# A nanobody against an antibiotic biosynthesis monooxygenase

The binder covers a helical, alanine-rich surface and a neighbouring strand on this Actinomycetota enzyme. All structures here are computed, and so is every verdict on whether an edit helps binding.

Target: MATSLYARIHARPGHEQAVANLLATLAPAVQSEPGNLAFEPWRETDSAGTFFVYEVYADDEAFAAHLAAPHCEEFNTALAEHVTGGKSELTTLDALLETA

Starting nanobody: QVQLVESGGGSVQAGGSLRLSCAASGVTSSLDIMGWFRQAPGKQREFVAAIVPASGRTYYADSVKGRFTITRDNAKNTMYLQMDSLKPEDTAVYYCNAKEIRRGRDYEEYWGQGTQVTVSS

Numbering is sequential along each chain. Each mutant edits the binder and is compared with the baseline, the best design so far.

## The CDR loops against helix and strand

Q: Does Ile33→Phe/Gly104→Thr/Asp106→Tyr tend to improve or spoil predicted binding?

A: It spoils it badly. In the baseline, CDR1's Ile33 rests on target Ala64, Leu67 and Ala68. In CDR3, Gly104 grazes target Thr92 and Asp106 hydrogen-bonds to the target's Leu90 backbone. Larger side chains may crowd these sites, but the mutant has no reliable pose to inspect.

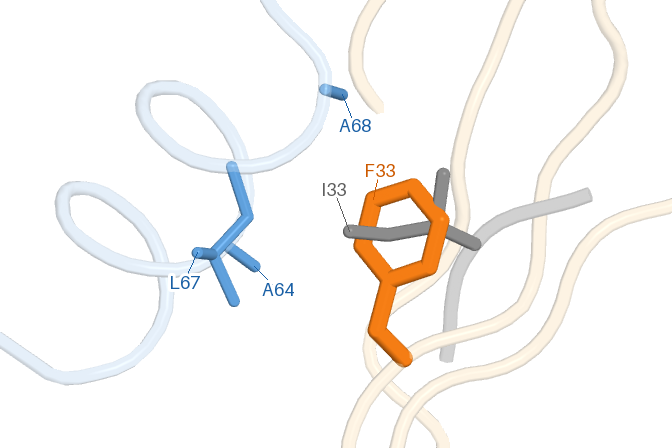
Ile33→Phe beside target Ala64, Leu67 and Ala68, with the old side chain gray, the new one orange and target residues blue. Throughout, dashed lines are the polar contacts of just the one model drawn; the text goes by what most predictions agree on, which may be fewer bonds.

Q: Will Ser55→Thr/Asp106→Glu/Tyr107→Phe let the binder engage more strongly in the model?

A: No, far less strongly. CDR2's Ser55 normally hydrogen-bonds to target Glu61, while Asp106 and Tyr107 meet target Leu90 and Leu67. The edits are chemically mild, yet no dependable pose emerges, leaving the cause unclear.

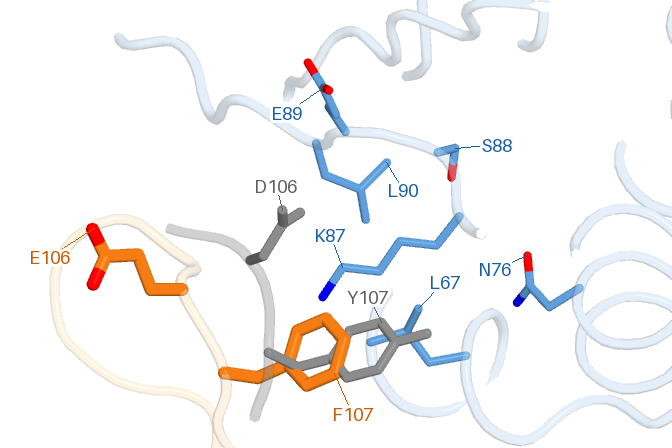
Asp106→Glu/Tyr107→Phe near target Leu67 and the Lys87–Leu90 stretch.

Q: Predicted gain, loss or no change from Val52→Glu/Ile101→Gln?

A: A large loss. CDR2's Val52 skims target Glu61, Ala64 and Ala68, and CDR3's Ile101 lies against target Ala64 and Leu67. The mutant cannot be placed confidently. Plausibly, polar groups suit this greasy patch poorly and Glu52 repels target Glu61.

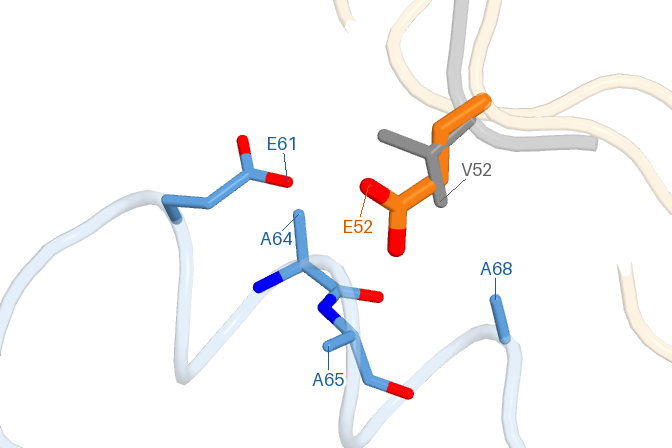
Val52→Glu, laid onto the baseline's pose, near target Glu61, Ala64, Ala65 and Ala68.

Q: Is Ile33→Val/Tyr107→Pro expected to improve or spoil binding?

A: It improves it, and this mutant becomes the baseline. Val33 keeps target Ala64 and Ala68 but releases Leu67. Pro107 holds target Leu67, as the tyrosine did, and also meets Leu90. Compact nonpolar side chains may fit more closely, and proline may stiffen CDR3; their contributions are not separable.

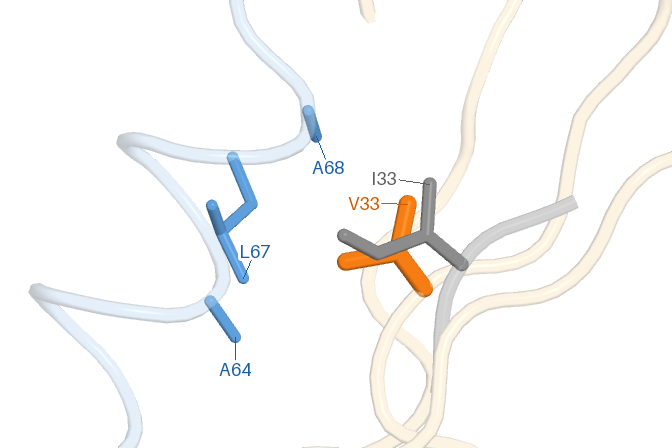
Ile33→Val beside target Ala64, Leu67 and Ala68.

## The helix around target Ala68

Q: Should Val33→Ala/Tyr59→Met make modelled binding stronger?

A: No, about as strong, so the baseline stays. Ala33 only brushes the alanines that Val33 covered. In CDR2, Met59 retains Tyr59's contacts with target Ala68 and Pro70 and adds Ala65 and Ala69. Binder Arg57 gains a salt bridge to target Glu61, while binder Phe47 leaves target Glu73. These shifts may cancel out.

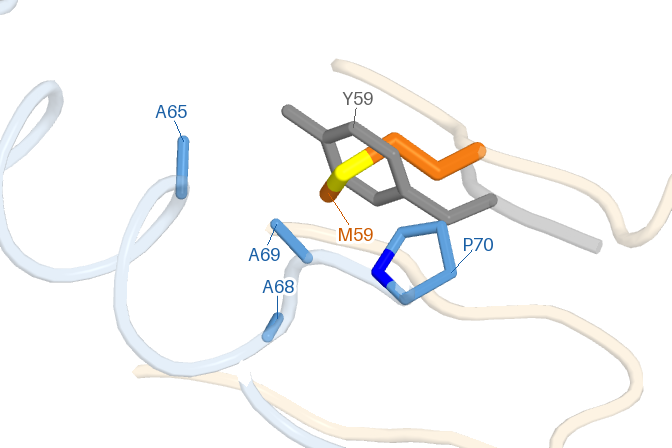
Tyr59→Met against target Ala65, Ala68, Ala69 and Pro70.

Q: Gain, loss or no change in computed binding from Ala50→Val/Gly104→Thr?

A: A heavy loss. CDR2's Val50 still sits on target Ala68, as Ala50 did. The baseline's Gly104 now makes a backbone hydrogen bond to target Thr92, whereas Thr104 hardly reaches it. The bond may need glycine's flexibility, though crowding at position 50 is also possible.

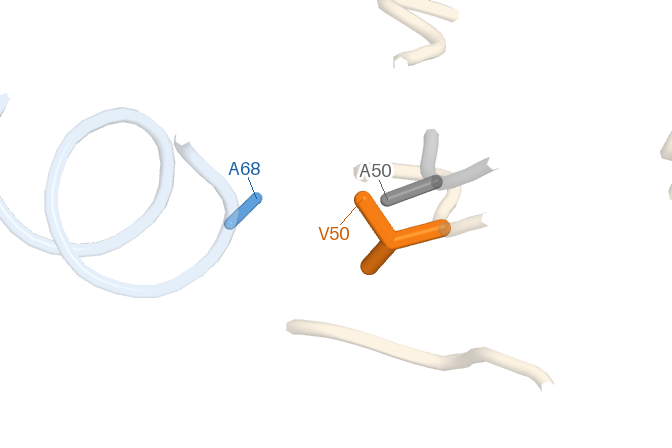
Ala50→Val beside target Ala68.

Q: Does the prediction have Tyr59→Pro/Ile101→Val improving or spoiling binding?

A: Spoiling it severely. Pro59 keeps the tyrosine's contacts with target Ala68 and Pro70. Ile101 spans target Phe63, Ala64 and Leu67, but the shorter Val101 reaches only Phe63. Lost hydrophobic cover is a likely cost, and proline may also distort the binder's strand.

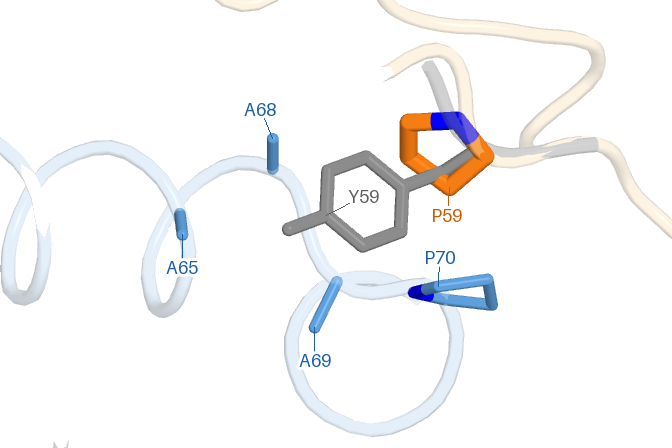
Tyr59→Pro against target Ala65, Ala68, Ala69 and Pro70.

Q: Is the binder predicted to engage more strongly with Ala50→Ile/Gly104→Lys?

A: No, much less strongly, and its placement becomes uncertain. Larger residues again replace both the alanine facing target Ala68 and the glycine bonded to target Thr92. At least one site probably lacks room.

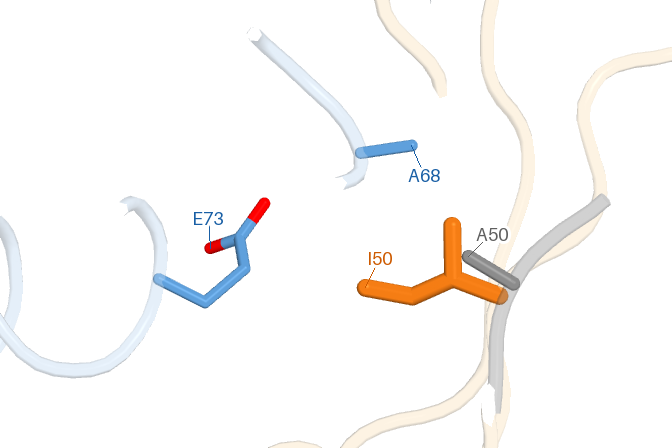
Ala50→Ile near target Ala68 and Glu73.

## The rim and the CDR2 face

Q: For Thr28→Val/Pro53→Ile/Glu108→Leu, is the forecast gain, loss or no change?

A: Gain, and all three edits are carried forward. These positions, in CDR1, CDR2 and CDR3 respectively, make no lasting target contact before or after. Elsewhere, binder Val52 picks up target Ala65 and binder Tyr59 picks up target Ala69. The loops may settle differently, but direct contacts do not explain the result.

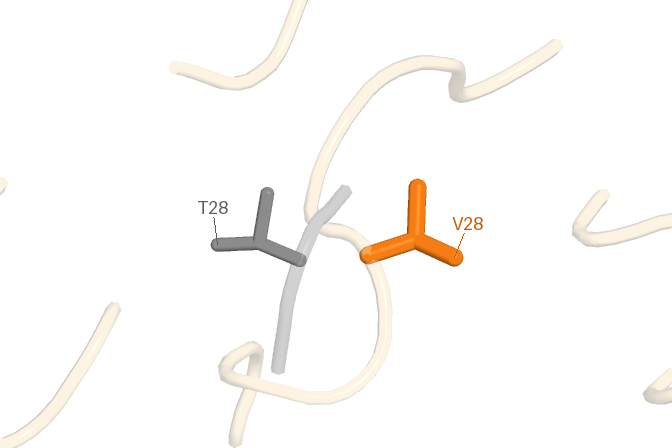
Thr28→Val, with the old binder laid onto the new pose and no target residue close enough to draw.

Q: Would Tyr59→Arg/Arg102→Gly improve or spoil modelled binding?

A: It spoils it greatly, leaving no trustworthy pose. Tyr59 covers target Ala68, Ala69 and Pro70, while CDR3's Arg102 merely grazes target Thr92. Since methionine was tolerated at 59, charge on this nonpolar patch is a suspect. Gly102 could also loosen the loop.

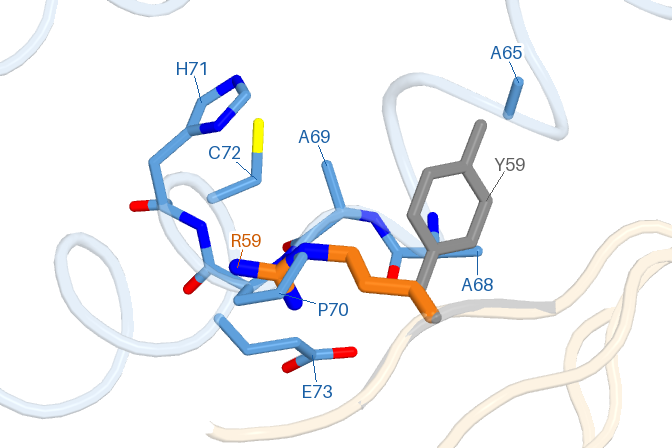
Tyr59→Arg, laid onto the baseline's pose, near target Ala65, Ala68, Ala69 and Pro70.

Q: Will Val52→Ile/Ser55→Thr give stronger predicted engagement?

A: No, weaker. Ile52 adds target Ala68 to the valine's Ala64 and Ala65. Thr55 presses on target Glu61, which Ser55 only skims in this baseline. The added contact brings no benefit, and the contacts do not show why.

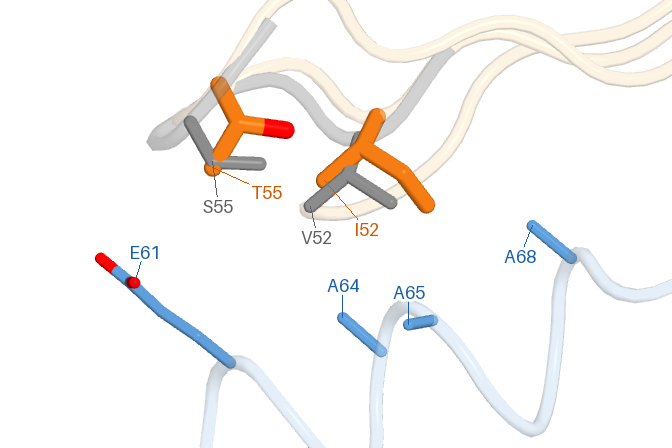
Val52→Ile/Ser55→Thr beside target Glu61, Ala64, Ala65 and Ala68.

## CDR3 and its neighbours

Q: Computed gain, loss or no change from Val33→Ile/Lys99→Tyr/Pro107→Tyr?

A: Loss. Ile33 regains target Leu67, and Tyr107 touches the same target leucines as proline. CDR3's Lys99 had a salt bridge to target Glu73; Tyr99 offers a hydrogen bond and packing instead. Binder Asp106 also loses its salt bridge to target Lys87, although backbone bonds to the strand appear. Weaker charge pairing may matter, as may undoing the earlier edits at 33 and 107.

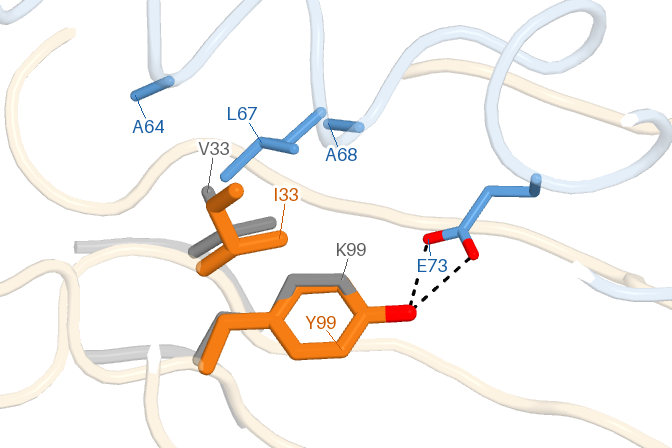
Val33→Ile/Lys99→Tyr near target Ala64, Leu67, Ala68 and Glu73.

Q: Does Ile101→His/Asp106→Trp tend to improve or spoil computed binding?

A: It spoils it sharply. His101 keeps target Phe63 but loses Ala64 and Leu67. Trp106 finds no stable contact, giving up the aspartate's links to target Lys87 and Leu90. Binder Pro107 also leaves target Leu67, suggesting that CDR3 loosens from both helix and strand.

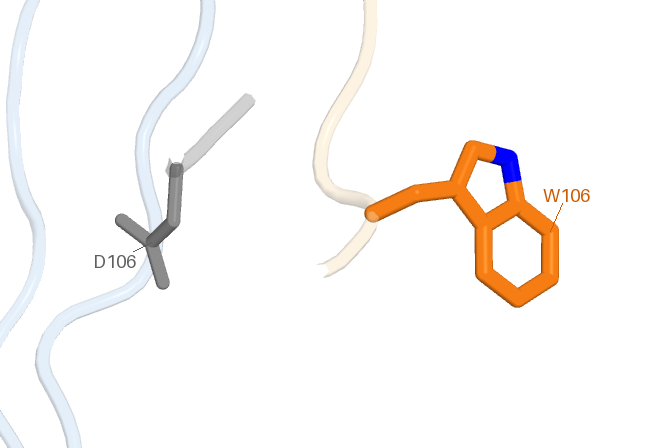
Asp106→Trp, with the old binder laid onto the new pose and no target residue close enough to draw.

Q: Will Asp32→Asn/Glu100→Arg/Asp106→Asn let the modelled binder engage more strongly?

A: Yes, and this mutant becomes the baseline. CDR1's position 32 still just brushes target Ala64, and CDR3's position 100 still has no steady contact. Asn106 gives up the salt bridge to target Lys87, but hydrogen-bonds to the target backbone at Ser88 as well as Leu90 and nestles against Glu89 and Leu90. An amide can both donate and accept hydrogen bonds, which may suit a strand edge. Shedding negative charge near an acidic surface could also help.

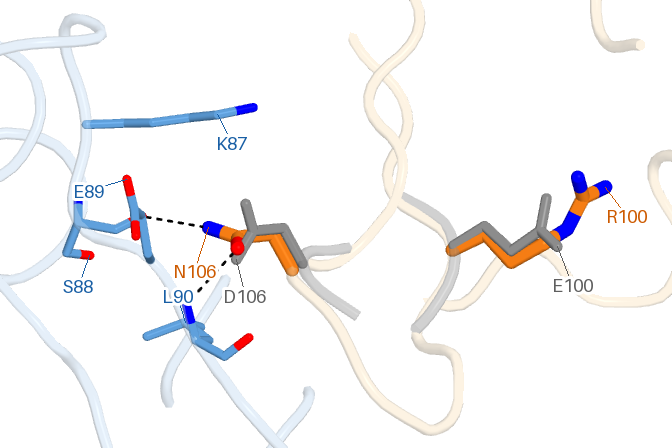
Asp106→Asn/Glu100→Arg, with target Lys87, Ser88, Glu89 and Leu90.

Q: Expected gain, loss or no change from Asn32→Gln/Ser55→Ile/Arg102→Lys?

A: A steep loss. Positions 32 and 102 remain in faint contact with target Ala64 and Thr92 respectively. Ser55 hydrogen-bonds to target Glu61 in this baseline, and Ile55, lacking a hydroxyl, cannot. That may contribute, but mutants with threonine also fared poorly, so size could matter too.

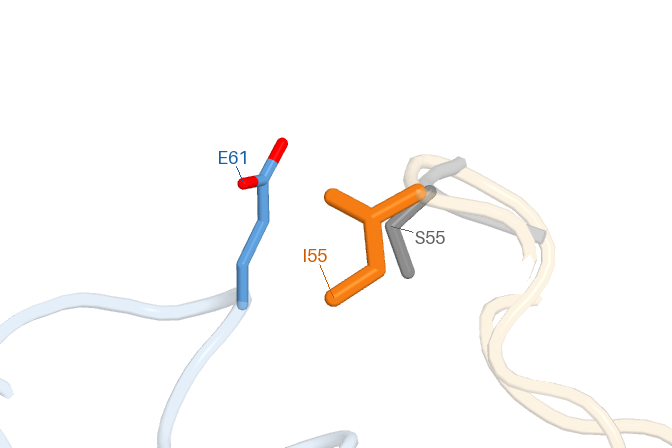
Ser55→Ile beside target Glu61.

Q: Is Arg105→Gly/Asn106→Ile predicted to improve or spoil binding?

A: It spoils it considerably. Gly105 loses the arginine's light touch on target Leu90 and Thr92. Ile106 still leans on target Leu90, but the hydrogen bonds to the target backbone vanish. Nonpolar contact seems a poor substitute for them.

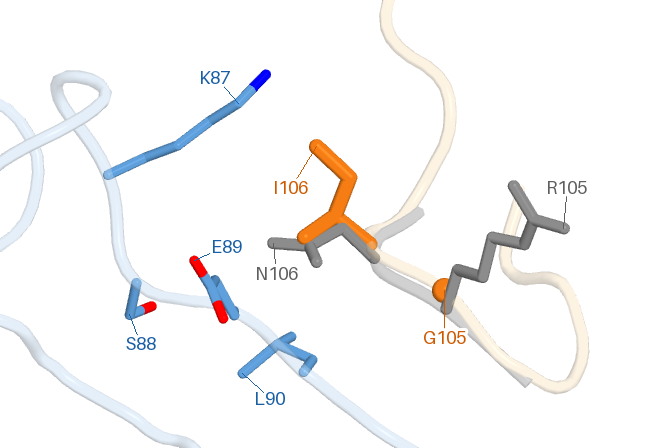
Asn106→Ile/Arg105→Gly near target Lys87, Ser88, Glu89 and Leu90.

## The whole interface

The best design carries Thr28→Val/Asp32→Asn/Ile33→Val/Pro53→Ile/Glu100→Arg/Asp106→Asn/Tyr107→Pro/Glu108→Leu. It is predicted to bind far better than the start, with a confidently modelled interface.

Final nanobody: QVQLVESGGGSVQAGGSLRLSCAASGVVSSLNVMGWFRQAPGKQREFVAAIVIASGRTYYADSVKGRFTITRDNAKNTMYLQMDSLKPEDTAVYYCNAKRIRRGRNPLEYWGQGTQVTVSS

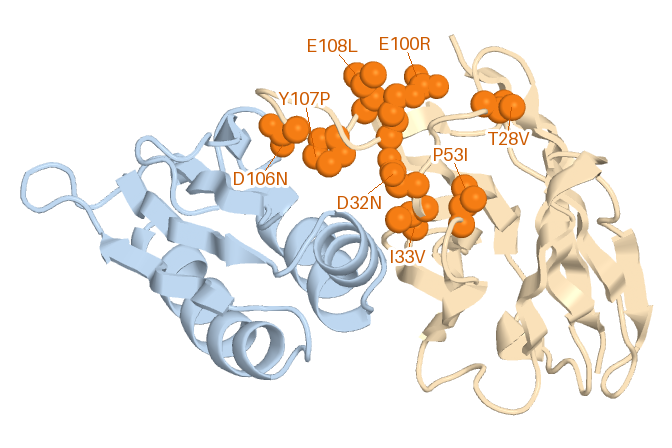
The final complex, with the target pale blue, the binder pale orange and side chains that differ from the start as orange spheres.

On the target's Phe63–Pro70 patch, the predictions favor closely fitting, largely nonpolar binder residues: Val33, Ala50, Val52, Ile101, Pro107 and Tyr59, with methionine a possible alternative at 59. Framework Phe37 and Phe47 cover target Glu73, and Gln44 bonds to the target's Thr77 backbone; none of these was varied.

Around that patch, they favor polar partners: binder Ser55 for target Glu61, Lys99 for target Glu73 and the unvaried Arg103 for target Asp94. Along the strand, they favor binder Gly104 and a short polar residue at 106, preferably asparagine, both bonding to the target.

Because edits always came in groups, the cautions are inferences. The predictions argue against extra bulk at binder positions 33, 50, 55 and 104, charge at 52 or 59, proline at 59, shorter or polar residues at 101, and long or hydrophobic side chains at 106.